Engineer: The site is a mostly helical patch where tyrosine, methionine and alanine side chains lie beside charged ones. A binder has to cover the greasy part without stranding a charge. Our target is a PadR family transcriptional regulator from Oscillospiraceae, and the binder is a 91-residue minibinder.

Target: MANGEPTKKVSVELLCLSLLQEKDMYGYEMSQEIFRRSGGLLSMAEAAIYMSMYRLVKRGVVTDRRELSGDVKSRVRVYYHLTESGMEYFQEILADYKRSAQGMQNFFAYHTEDDHERN

Starting design: GKVKIKIYSSKIDDDDEDDRMYAIADEKGRVKKMLIVEDGKASLHPPMEQGENSVLDADDAEELKEYEVDEDTLESMLENPEVAADFVLNN

The two are predicted to dock like this:
């Protein structure tokens, strides 16, 4: 994979942090939302989300907390929360993604005048 | 007997190459445990909450290594973080 190209890690961070700016979520919840919101075109394993979130917690981009589910069987879930510095980081990576996406769109939409002048 | 496993790993922090996380998975990439080796300590974490659809592929981590191990060895790795850490450091 070429350097500077969005990687699978960047995509996991970008999508998960976008979700976390809306509310705190746990890993499975984020996995399901990514699949649902992409119309099934993006699929991220819960374990891949876990690995990315662990790194982001160490960097202070997100925090985590354990909560017990309040139902009969009590489940421990790890919820993630986007910090203020994490919001700044998210805005930077989102802007980078949008610039790259616009560049790709411009590239594929390019049209030469020479095709219309051909004799 | 022997079973095939996959171990996916990535750095936890760019500043410390020795701190790594590992997903110990079956041959199809279904995660059985997460191993965290950090600050000279090892810990195991349970499988993902809805785990049967949590299948990793080669691009989900920085490294993927495949092994063939005794079933007893795998069982010990999944229950004992020090056994798991010793395995990944020496293999």

Analyst: All the structures and outcomes here are model predictions, untested by experiment. At the start, binder M21, M34 and I36 lie against the target's Y50, M51 and Y54, while binder L56 covers the target's A47, A48 and M51. Around them, binder carboxylates pair with the target's K8, K9, R55 and K58. Each new design is compared with the best so far, the working design.

Engineer: If E38F+D57N+D60G were built, would it beat the starting design?

Analyst: Probably not; it is predicted to fall far short, with no reliable placement on the target. Binder E38 normally hydrogen-bonds to target Y54 and pairs with target K58, while binder D57 and D60 pair with target K8. Removing those charges together may be the cause, but no single replacement can be blamed.

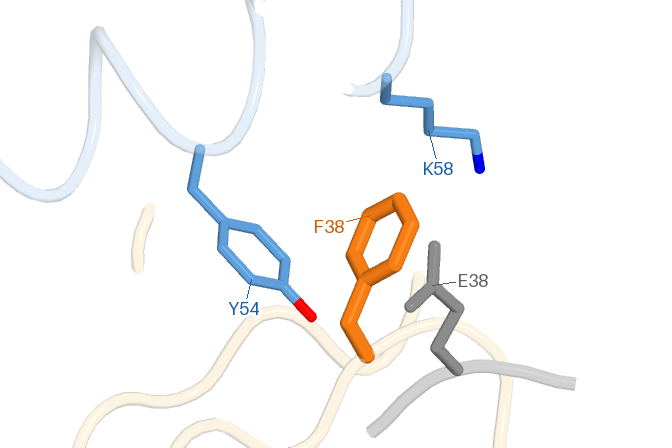
E38F near target Y54 and K58, with the old side chain gray, the new one orange and target residues blue. Here and below, any dashes link polar atoms that lie close in one sampled model; the description keeps to bonds found in a majority of the models.

Engineer: What happens to binding with M21L?

Analyst: Predicted binding decreases. On the binder's second strand, methionine reaches target M51, Y54 and R55. The shorter, branched leucine misses R55, and binder V31 also leaves target A47. Reach may matter in this setting, and the starting design stays.

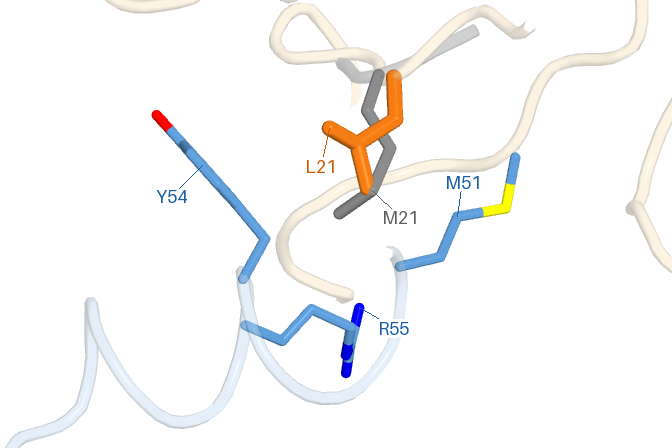
M21L with target M51, Y54 and R55.

Engineer: With E62D, is the complex more or less stable?

Analyst: More stable, in the prediction. Both glutamate and aspartate on the binder's fifth strand form a salt bridge with target K9, so the contacts don't explain the gain. E62D enters the working design.

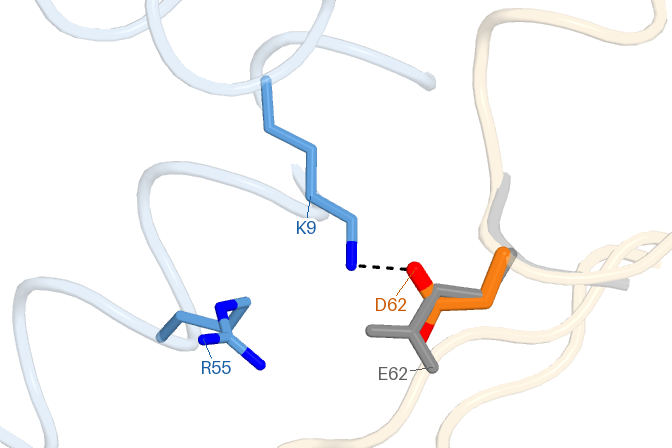
E62D with target K9 and R55.

Engineer: Is M21L+M48E+Q50F going to bind worse?

Analyst: No, it is expected to bind better, and all three replacements are kept. In a binder loop, Q50 only grazes target E46, whereas F50 rests against target A47 and Y50 and makes a backbone-to-backbone hydrogen bond with A47. Binder E48 gives up the methionine's contacts with target E46, A47 and Y50, and L21 again misses target R55.

The binder also shifts: its E49 trades a hydrogen bond to target E46 for one to Y50 and a salt bridge with R66, its I12 reaches target K58, and its L56 leaves target M51. The rearranged loop plausibly helps, though no replacement is isolated.

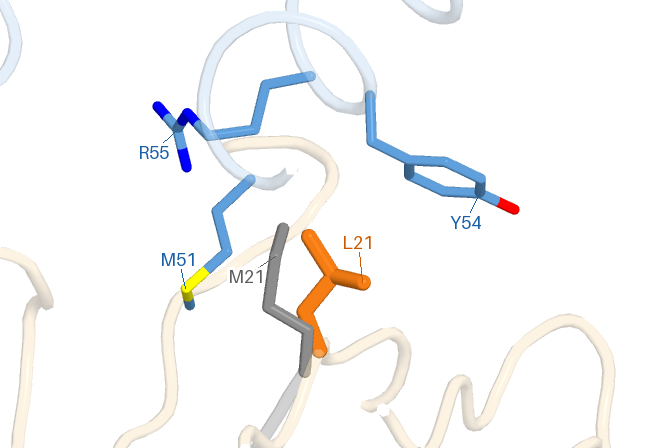
M21L with target M51, Y54 and R55.

Engineer: Would L21M+A23E+M34L beat the working design?

Analyst: Probably not; it is predicted to be far weaker, and no convincing complex emerges. In the working design, all three strand positions face target M51, and binder M34 also meets target Y50. A23E may force a charge against that nonpolar surface, and M34L may fit it poorly, but their effects can't be separated.

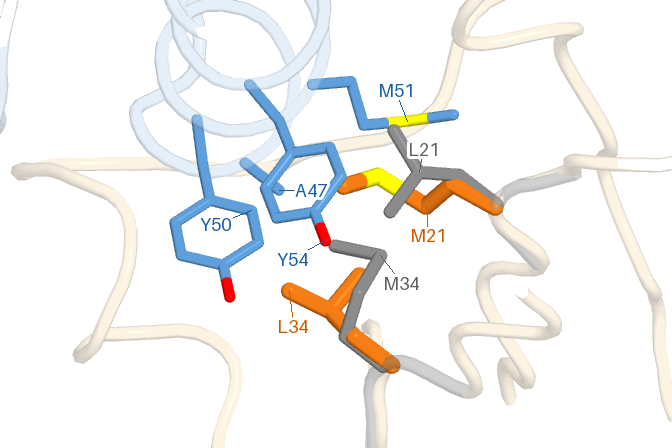
L21M and M34L laid onto the earlier design's pose, with target A47, Y50, M51 and Y54.

Engineer: What does A61F do to binding?

Analyst: Predicted binding drops sharply. The binder's loop alanine only brushes target M51, and phenylalanine makes fuller contact. However, binder K11 and D14 lose their hydrogen bond and salt bridge to target R55, and binder L56 leaves target A48. The ring seems to gain its contact by displacing others.

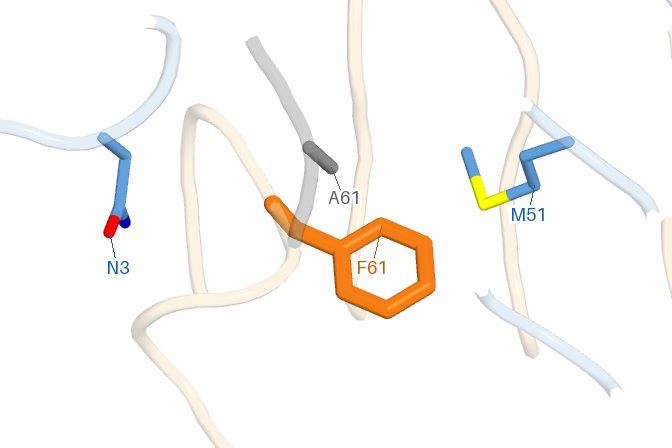
A61F with target N3 and M51.

Engineer: Would K11P+F50Q+D59F make the complex more or less stable?

Analyst: Much less stable by prediction, without a dependable binding arrangement. The replacements strike binder K11, whose backbone hydrogen-bonds to target R55; F50, which lies on target A47 and Y50; and D59, beside target K8. Proline could distort the first strand, glutamine removes a ring, and D59F removes a charge near a lysine. Any of these might contribute.

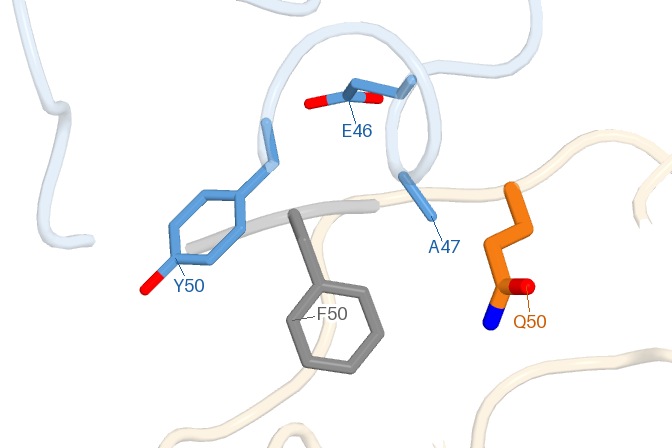
F50Q laid onto the earlier design's pose, with target E46, A47 and Y50.

Engineer: Does L21M alone bind worse?

Analyst: No, about equally in the model, so leucine stays. Both side chains contact target M51 and Y54, and methionine no longer reaches target R55, which may be why its earlier advantage is gone. This suggests that the gain from M21L+M48E+Q50F comes from the loop replacements, and that L21M alone does not account for the loss with L21M+A23E+M34L.

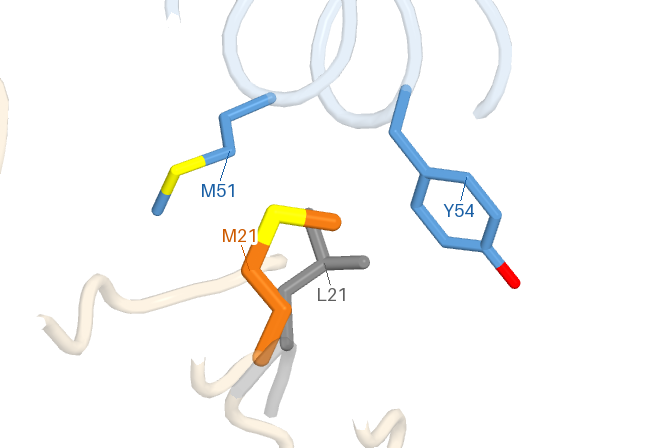
L21M with target M51 and Y54.

Engineer: Would F50L+G51K+D59E outdo the working design?

Analyst: Probably not; it is expected to fall short. Binder L50 touches target E46 and A47 but loses the ring's contact with target Y50 and the backbone bond to A47. Binder E49 loses its hydrogen bond to that tyrosine too. Binder K51 adds contacts with target Y28 and E46, while E59 drifts from target K8 toward K9. Letting go of target Y50 may outweigh the additions, though the replacements act together.

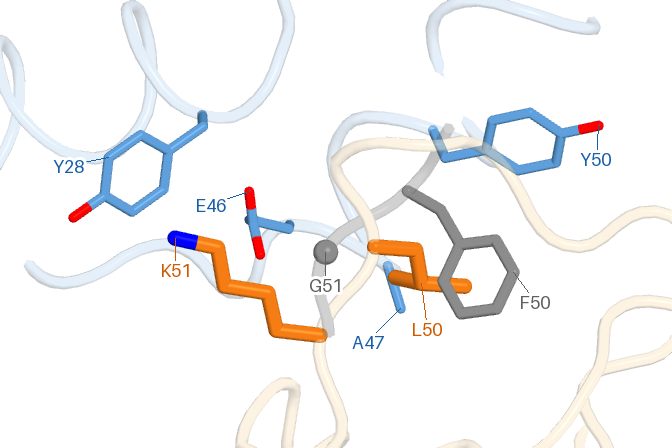
F50L and G51K with target Y28, E46, A47 and Y50.

Engineer: How does binding respond to A23P?

Analyst: Predicted binding increases, and A23P joins the working design. On the binder's second strand, alanine scarcely reaches target M51, but proline sits against it. Binder L56 regains M51, and binder E38 and E49 settle against target Y54 and Y50 respectively, although F50's side chain eases off target A47. Proline is often awkward in a strand, yet here its compact, nonpolar ring appears to fill a gap.

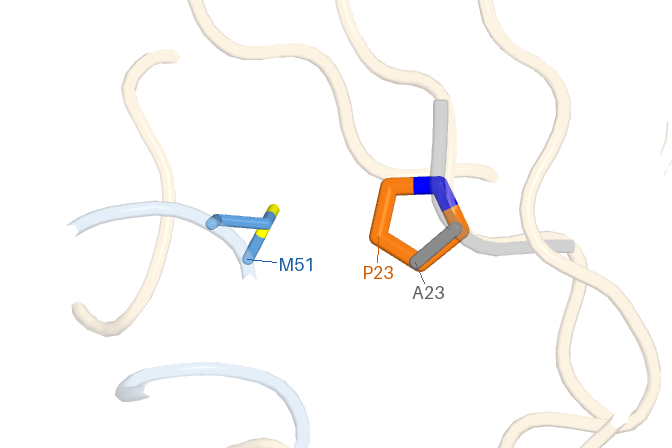
A23P with target M51.

Engineer: With P23I+I36V+L56V, is the complex more or less stable?

Analyst: The model makes it far less stable. Binder I23 still meets target M51, and V36 still meets target Y54. But where L56 spans target A47, A48 and M51, valine only skims A47. Binder M34, E38 and S54 also lose packing against target M51, Y54 and A47, respectively. The nonpolar center seems to loosen, with no one replacement proven responsible.

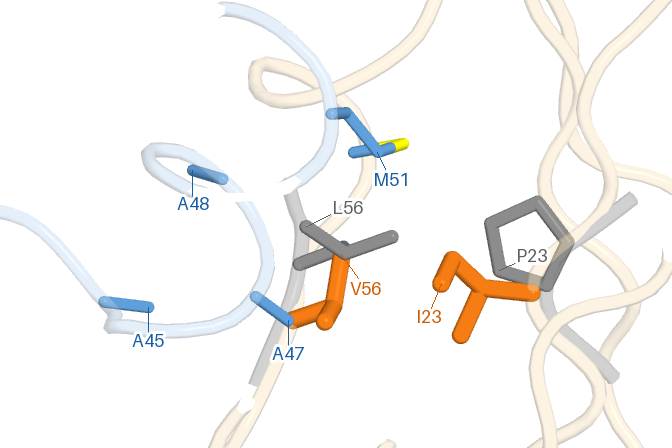
L56V and P23I with target A45, A47, A48 and M51.

Engineer: Will I12E bind worse?

Analyst: Yes, worse, as modelled. The binder's loop isoleucine lies against target Y54 and K58. Glutamate leaves both and makes only a glancing contact with target R55, while binder E38 loses its packing against Y54. Despite the positive charges nearby, this position seems to need a nonpolar side chain.

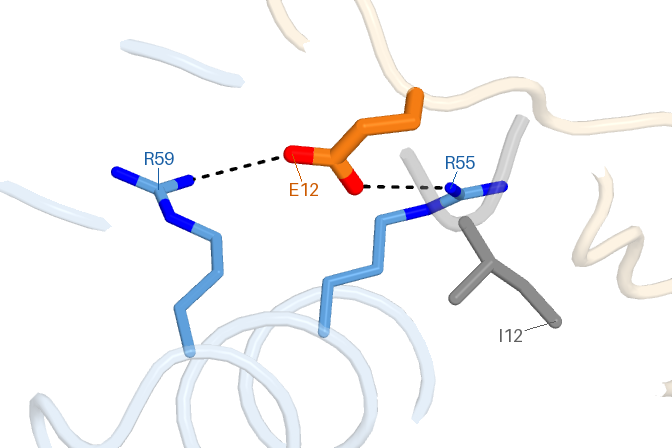
I12E with target R55 and R59, the old binder laid onto the new pose.

Engineer: Would I12W beat the working design?

Analyst: Probably not; its predicted binding is weaker. Tryptophan contacts target R55 and K58, and binder F50 regains target A47, but position 12 no longer touches target Y54. Since glutamate loses the same contact, fitting against that tyrosine likely matters more than nonpolar bulk.

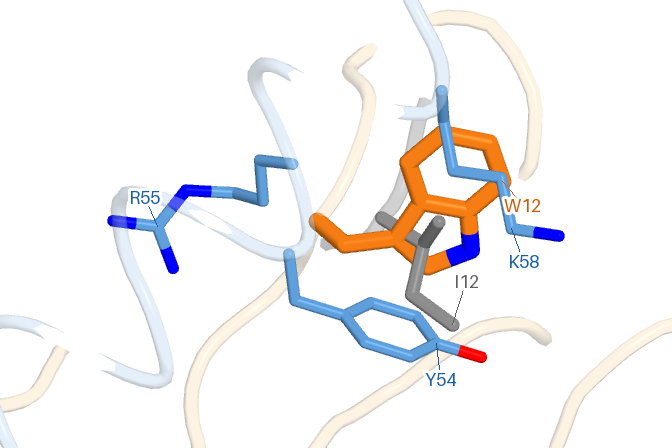
I12W with target Y54, R55 and K58.

Engineer: What happens to binding with L56I?

Analyst: It is predicted to stay put, so leucine remains. Isoleucine touches target A45, A47, A48 and M51 only lightly, where leucine sits firmly on the last three. The contacts don't fully explain the tie, but this loop position appears to tolerate a different shape of the same size.

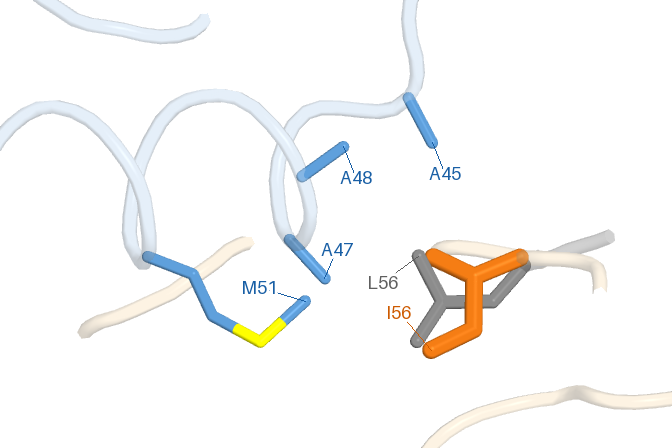
L56I with target A45, A47, A48 and M51.

Engineer: Does F50M leave the complex more or less stable?

Analyst: Less stable, the prediction says. Methionine keeps the backbone bond to target A47 and the contact with target Y50, and even adds packing against A47, so lost contacts aren't the explanation. A rigid aromatic ring may simply suit the tyrosine better than a flexible chain.

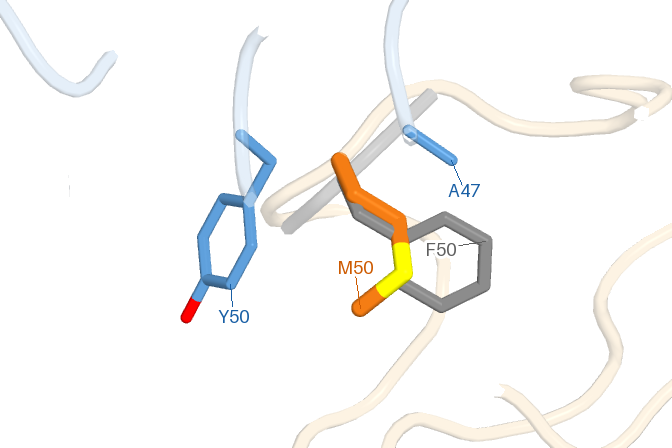
F50M with target A47 and Y50.

Engineer: Is K11M going to bind worse?

Analyst: No, about equally by prediction, and lysine stays. Binder K11 is by now only lightly in touch with target R55, and M11 restores a backbone hydrogen bond to it. That bond needs no particular side chain and brings no evident gain here.

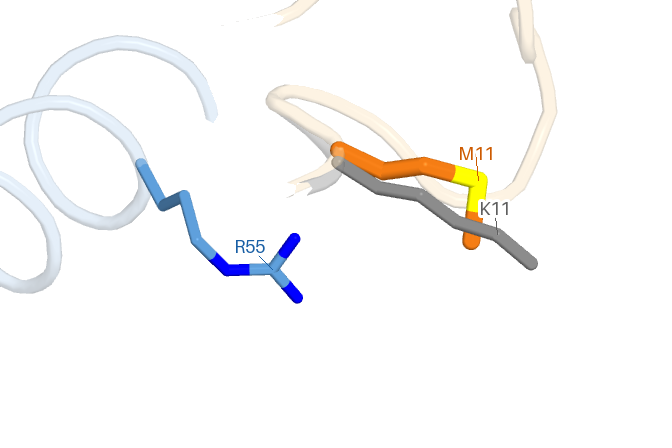
K11M with target R55.

Engineer: Which design comes out best overall?

Analyst: The one carrying M21L+A23P+M48E+Q50F+E62D. It is predicted to bind far better than the start, with a confidently modelled interface.

Final design: GKVKIKIYSSKIDDDDEDDRLYPIADEKGRVKKMLIVEDGKASLHPPEEFGENSVLDADDADELKEYEVDEDTLESMLENPEVAADFVLNN

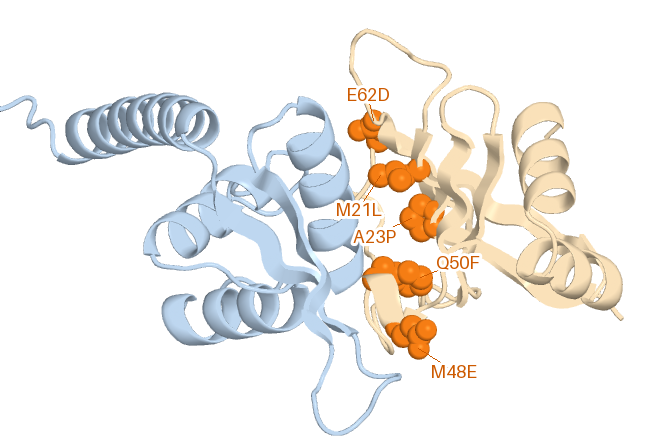
The whole final complex, with the target pale blue, the binder pale orange and side chains that differ from the start as orange spheres.

Engineer: So what does this target want from a binder?

Analyst: The predictions favor closely fitted nonpolar cover over target M51 and Y54. On the binder, that means leucine or methionine at 21, compact proline at 23 and isoleucine at 12, supported by M34 and I36, neither of which is tested alone. Leucine or isoleucine at binder 56 covers target A47 and A48. Target Y50 appears best served by phenylalanine at binder 50, with a hydrogen bond from binder E49.

Around that center, the favored design keeps acidic partners for the target's basic residues: binder D14 for R55, and binder E38 for K58 and the neighboring Y54. Aspartate is preferred to glutamate at binder 62, although its salt bridge is not among the final contacts.

The predictions argue against a bulky ring at binder 61, glutamate or tryptophan at 12, and methionine at 50. Less certainly, since the evidence comes from combined replacements, they discourage putting a charge against target M51, shrinking the central nonpolar side chains, or stripping away the surrounding carboxylates.